Researcher: The target is a DUF411 domain-containing protein from Janibacter.

Target sequence: MSTITRRSLLALPLGGLLAACSGPTTPVDRLAMTVYKDASCGCCGGWVTHAEEHGFAITTELPDNLATVWTEHDIPLDLQSCHLARHRDGHLFVGHVPVRHVLEYLADPPKGARGLSVPAMPVGTPGMEQGDRFDPYSVMLITKGEPRVFAKVSSPADQEV

Starting binder sequence: DEALRRELRRRLEERRATSPYANVGLALLERFFEEYRDSGETDAERRKFVRRARAIEELFLPQ

Here is the predicted structure of the unmutated complex.
Amino acid sequence: MSTITRRSLLALPLGGLLAACSGPTTPVDRLAMTVYKDASCGCCGGWVTHAEEHGFAITTELPDNLATVWTEHDIPLDLQSCHLARHRDGHLFVGHVPVRHVLEYLADPPKGARGLSVPAMPVGTPGMEQGDRFDPYSVMLITKGEPRVFAKVSSPADQEV
Amino acid sequence: DEALRRELRRRLEERRATSPYANVGLALLERFFEEYRDSGETDAERRKFVRRARAIEELFLPQ
């Protein structure tokens, strides 16, 4: 009776709490993402370069079938694109989301949000540059319900940090 | 608030010597502060700025 109540309770809770708090975080570690894409996707590579230029550490996965990734993360068809980036905090960034918007989202995620999507591949998004051409688009908020607009992007300047 | 912005700005500027990405954190901090200033500086907007500033600290500065 007396050997169970005092020593075990005090040692275990204090030890476990200290161990859980000990990991240092660096900016590179906090900006880590895993990108899922087809090996042949050139514009996806351009997006990876954009993210790396802004401090993200990217690990690339090449699944046999990208459709499995959409299903595993419950990404509705209207929000799908050519790749998915999974942030280490679990938030999802689908398609050519400008790093500006990724960082704005990560700095203050809306309640109930799962991440952001730029559906399809609008011309002029990071990794989809074609000279002076630019198609205005919306960055969409991924939720468990109806998607909402997170930001409207009308020009290349709207994509800058 | 302005004191927090100045302290984080100072730390990010010192970090530029050892991190090529401190400039991204600086640009983001200034953007968030401008949004706060332009919002009329309500208590709700101040709390939003503080949350965002702490996130910049976590993302770009060592613990």

Modeller: All structures and shifts in binding discussed here are computed predictions, unconfirmed by measurement.

Researcher: What does F60M do to the starting binder?

Modeller: Predicted affinity is lower. Phe60, on the binder's third helix, rests against target Leu31, and the methionine design has no reliable placement on the target. A rigid ring may suit that hydrophobic spot better than a flexible chain.

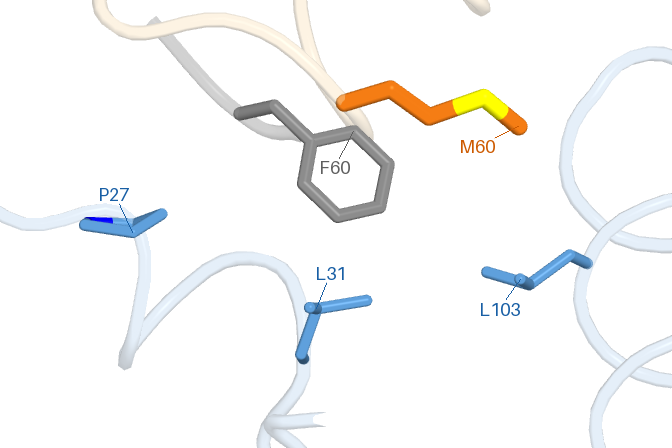
F60M near target Pro27, Leu31 and Leu103, with the old side chain gray, the new one orange and target residues blue. Here and below, any dashes link polar atoms that lie close in one sampled model; the description keeps to bonds found in a majority of the models.

Researcher: What about K48I+L59A?

Modeller: That gives much lower predicted affinity. Both third-helix residues make only glancing contact beforehand, Lys48 with target Asp108 and Leu59 with target Pro27, Arg30 and Leu31. The new binding arrangement is uncertain, and neither substitution can be singled out.

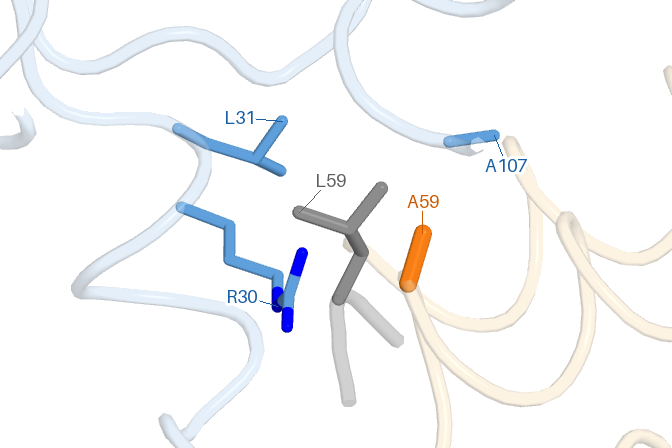
L59A with target Arg30, Leu31 and Ala107.

Researcher: And R52Y?

Modeller: Predicted affinity is lower, so the starting design remains the template. Binder Arg52 only grazes target Ala107 and Asp108, and the tyrosine's contacts cannot be assigned confidently. A positive charge near the aspartate may help even without close contact.

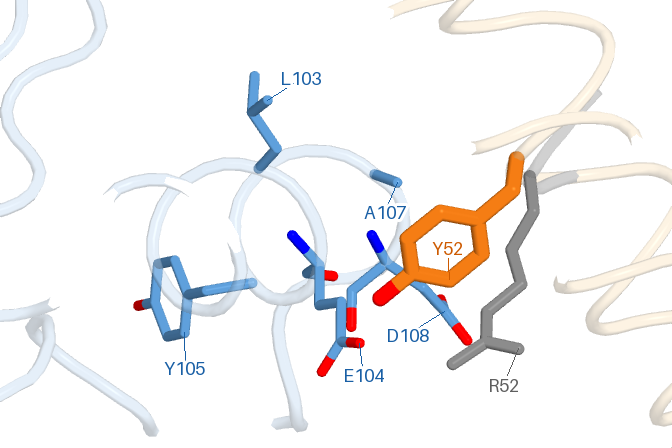
R52Y laid onto the template's pose, with target Leu103, Glu104, Tyr105, Ala107 and Asp108.

Researcher: How does I56V+E58R fare?

Modeller: Predicted affinity is much higher, and this becomes the template. On the third helix, position 56 has no lasting target contact either way, while E58R trades a salt bridge with target Arg30 for a like charge beside it, which does not explain a gain. Elsewhere, binder Leu59 now packs against target Leu31, and binder Phe60 against target Leu103. The helix may settle more snugly, though this design cannot show which substitution is responsible.

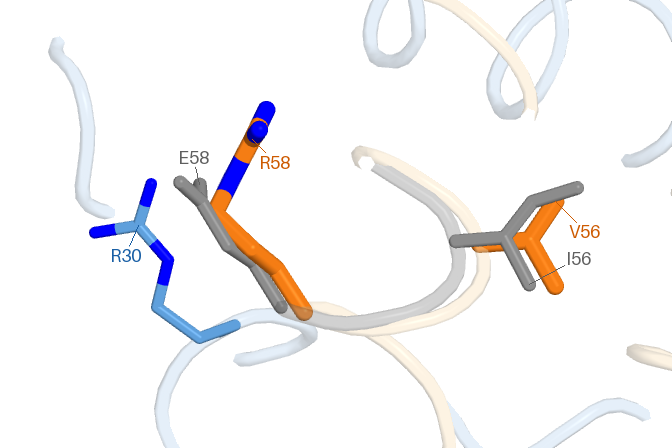
I56V+E58R with target Arg30.

Researcher: What happens with A55T on that template?

Modeller: It has much lower predicted affinity. Binder Ala55 sits against Ala107 in a target helix, and with threonine no dependable complex emerges. The space probably fits a methyl group but not a branched, polar side chain.

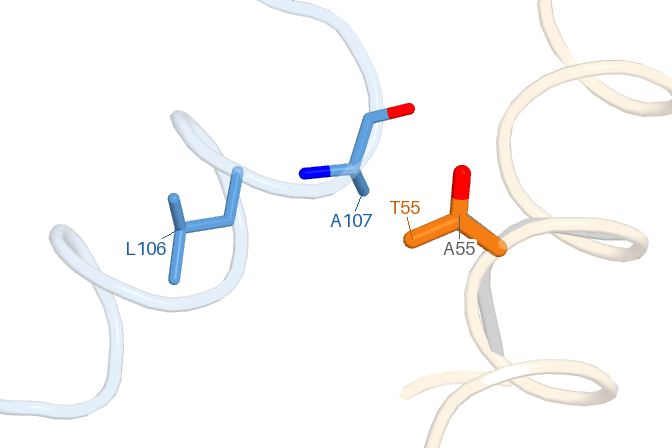
A55T laid onto the template's pose, with target Leu106 and Ala107.

Researcher: What about L59E+L61A?

Modeller: Predicted affinity is far lower. Binder Leu59 lies against target Arg30 and Leu31, while Leu61, in the binder's terminal loop, brushes target Pro27. The design's position becomes uncertain. Putting a charge into a hydrophobic contact is a plausible cost, but trimming Leu61 could also contribute.

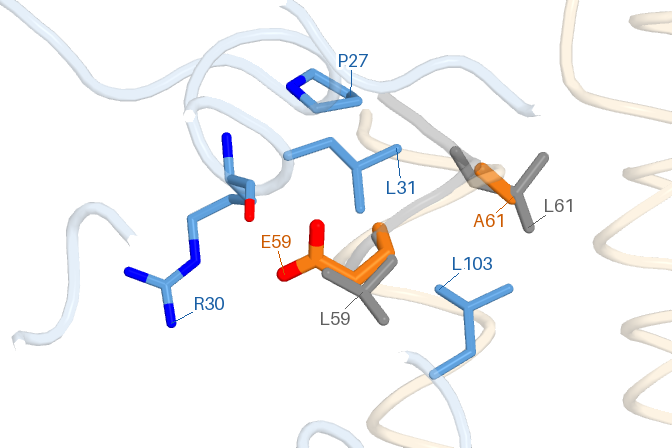
L59E+L61A laid onto the template's pose, with target Pro27, Arg30, Leu31 and Leu103.

Researcher: On the second helix, what does R31P+E35Q do?

Modeller: The pair leaves predicted affinity much lower. Binder Arg31 leans on target Arg100 despite their shared charge and hydrogen-bonds to the backbone of target Glu160. Binder Glu35 lies near the likewise negative target Glu104. The new contacts are unresolved, but proline tends to break helices, which could outweigh any relief from neutralizing Glu35.

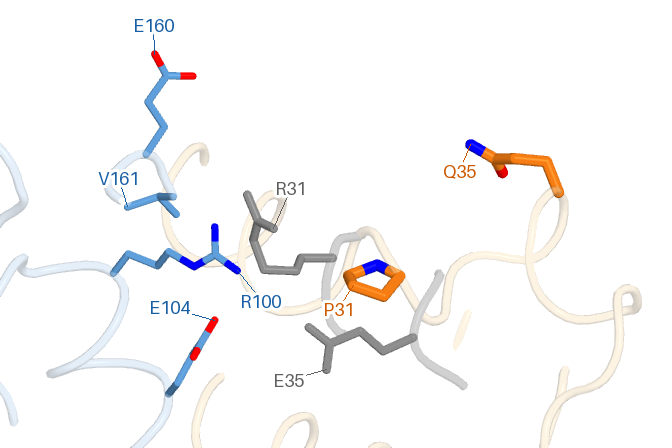
R31P+E35Q laid onto the template's pose, with target Arg100, Glu104, Glu160 and Val161.

Researcher: And A3E+F33Y?

Modeller: Predicted affinity is lower than the template's. Neither position 3 on the first helix nor position 33 on the second touches the target consistently, before or after, so the contacts do not explain the result.

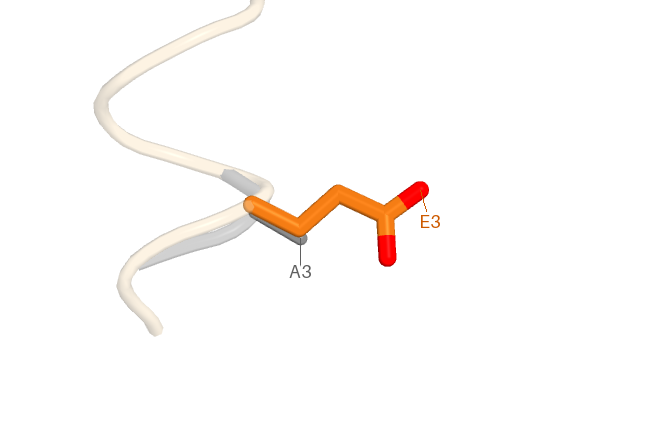
A3E with the old binder laid onto the new pose and no target residue close enough to draw.

Researcher: How does L28Q+R52K compare?

Modeller: It comes out much lower in predicted affinity. Leu28, on the binder's second helix, nestles against target Leu103 and Val161, whereas binder Arg52 only skims target Ala107 and Asp108. The design finds no convincing placement. Lysine keeps the charge, so polar glutamine in a hydrophobic patch seems the likelier cause, though it is not isolated.

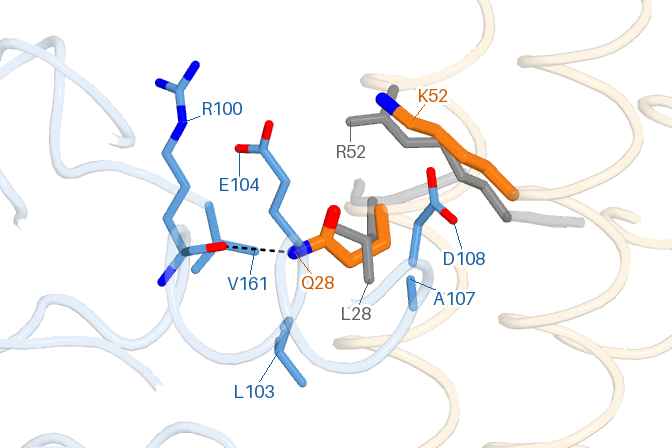
L28Q+R52K with target Arg100, Leu103, Glu104, Ala107, Asp108 and Val161.

Researcher: What comes of R51K+F60Y?

Modeller: Much lower predicted affinity. In the template, Arg51 forms a salt bridge with target Asp108, and Phe60 contacts target Leu31 and Leu103. Although both substitutions are conservative, the resulting complex is poorly defined. Lysine may miss arginine's bridging geometry, or tyrosine's hydroxyl may be costly to bury among leucines.

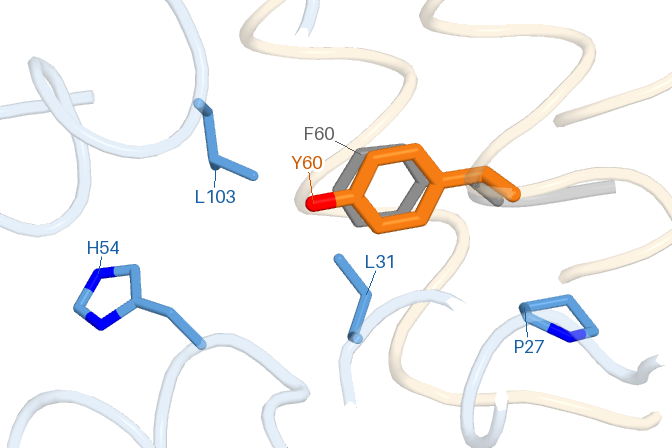
F60Y with target Pro27, Leu31, His54 and Leu103.

Researcher: What about V24Q+K48E?

Modeller: Here predicted affinity is far lower. Val24, on the binder's second helix, rests on target His54, and binder Lys48 lightly touches target Asp108. The replacements cannot be located reliably. Glutamine may be too long for its site, and glutamate may repel the aspartate.

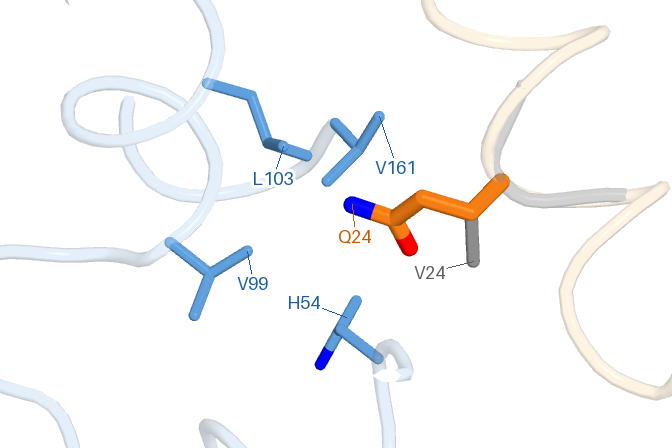
V24Q laid onto the template's pose, with target His54, Val99, Leu103 and Val161.

Researcher: And R5Y+N23D?

Modeller: Predicted affinity is much lower. Neither Arg5 on the binder's first helix nor Asn23 on its second holds a steady target contact, yet the design loses its well-defined placement. The contacts offer no explanation.

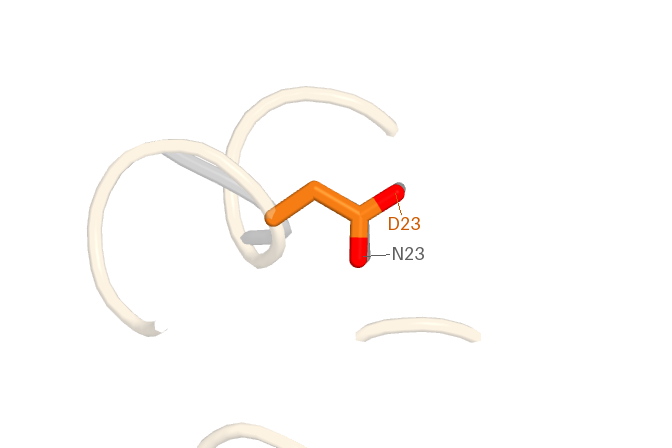
N23D, with no target residue close enough to draw.

Researcher: What does Y21S do?

Modeller: It gives higher predicted affinity and is carried into the template. Tyr21, on the binder's second helix, covers target Glu53, His54 and Gly55, while serine just reaches Gly55. Meanwhile, binder Val24 gains contact with target Val161. Removing the bulky ring may let the neighboring turn of helix seat better.

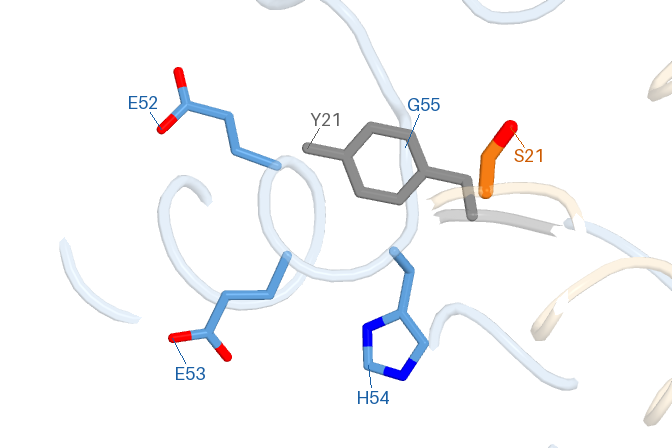
Y21S with target Glu52, Glu53, His54 and Gly55.

Researcher: How does R58D fare?

Modeller: Predicted affinity is lower. Arginine and aspartate at binder position 58 both make a backbone hydrogen bond with target Arg30, so that contact does not explain the difference. Together with the earlier glutamate, this suggests that an acid here is no advantage, despite the positive neighbor.

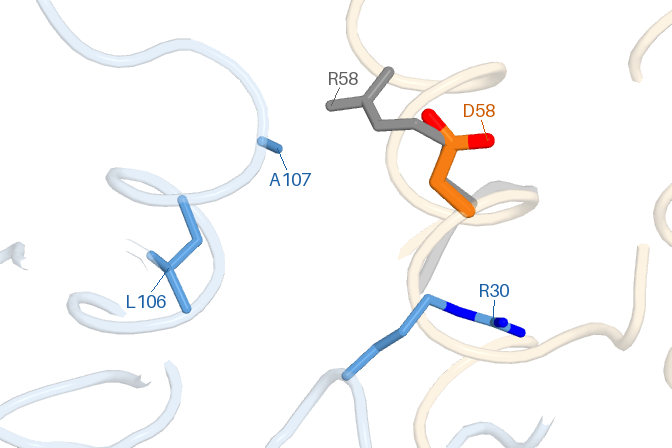
R58D with target Arg30, Leu106 and Ala107.

Researcher: What happens with A27W?

Modeller: The design has much lower predicted affinity. Ala27, on the binder's second helix, touches target Val161, and tryptophan also reaches target Arg100. Binder Arg31 and Arg52 gain salt bridges to target Glu104 and Asp108, respectively. However, binder Leu28 loses target Val161, and Arg31 loses both its packing against target Arg100 and its hydrogen bond to the target's Glu160 backbone. The large ring seems to displace contacts worth more than those gained.

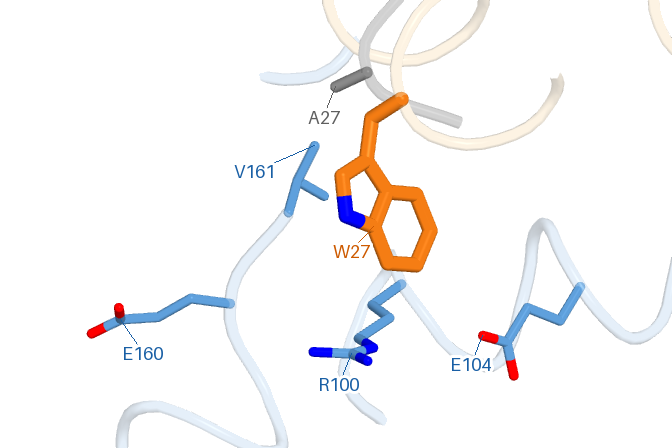
A27W with target Arg100, Glu104, Glu160 and Val161.

Researcher: What about V24T+L26I?

Modeller: Predicted affinity is higher, and both substitutions are kept. Binder Thr24 retains valine's packing against target His54 and Val161 and adds a hydrogen bond to His54. Position 26 has no persistent target contact with either residue. A hydroxyl on a valine-shaped side chain is the plausible benefit, but a contribution from L26I cannot be excluded.

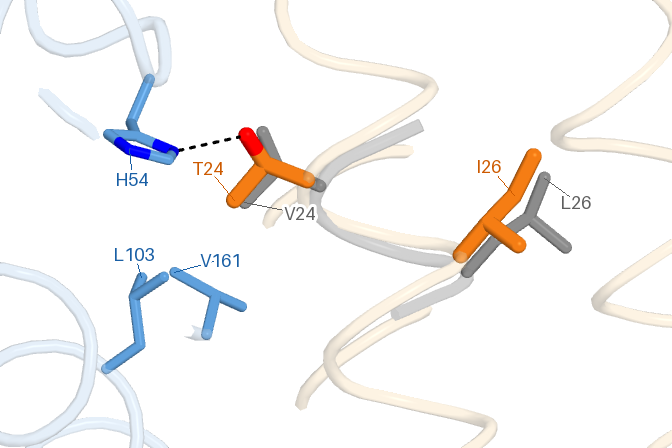
V24T+L26I with target His54, Leu103 and Val161.

Researcher: Which design is best overall?

Modeller: The one carrying Y21S+V24T+L26I+I56V+E58R. Its predicted affinity is much higher than the starting binder's, and its interface is modelled with confidence.

Final binder sequence: DEALRRELRRRLEERRATSPSANTGIALLERFFEEYRDSGETDAERRKFVRRARAVERLFLPQ

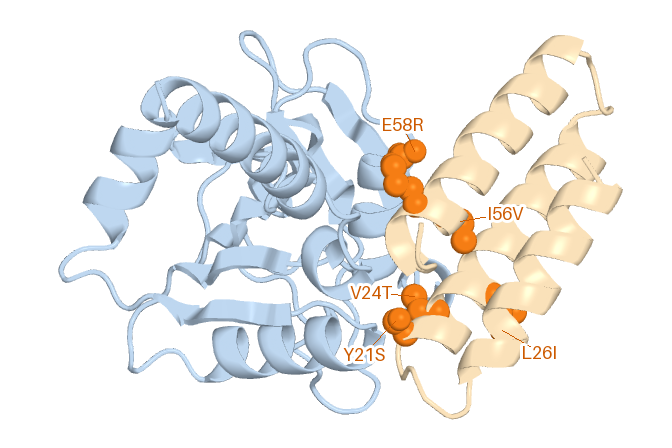
The whole final complex, with the target pale blue, the binder pale orange and side chains that differ from the start as orange spheres.

Researcher: What does this target want from a binder?

Modeller: The predictions favor a close-fitting hydrophobic face across the binder's second and third helices: Leu28 against target Leu103 and Val161, Leu59 against target Leu31, and Phe60 against both those target leucines. Binder Phe32 also lies on target Glu104 and Ala107, though no substitution tests it. Small side chains are favored at binder positions 21, 27 and 55, and a compact one at 24, where threonine can hydrogen-bond to target His54.

Around that face, the favored design uses arginines: Arg31 and Arg51 form salt bridges with target Glu104 and Asp108, and Arg58 makes a backbone hydrogen bond with target Arg30, as does binder Leu61.

The predictions argue against bulk at binder positions 21, 27 and 55, methionine at 60, tyrosine at 52 and an acid at 58. Less certainly, because the substitutions come in pairs, they disfavor polar groups at 28, 59 and 60, glutamine at 24 and proline at 31. Overall, they appear to reward a snug fit more than additional salt bridges.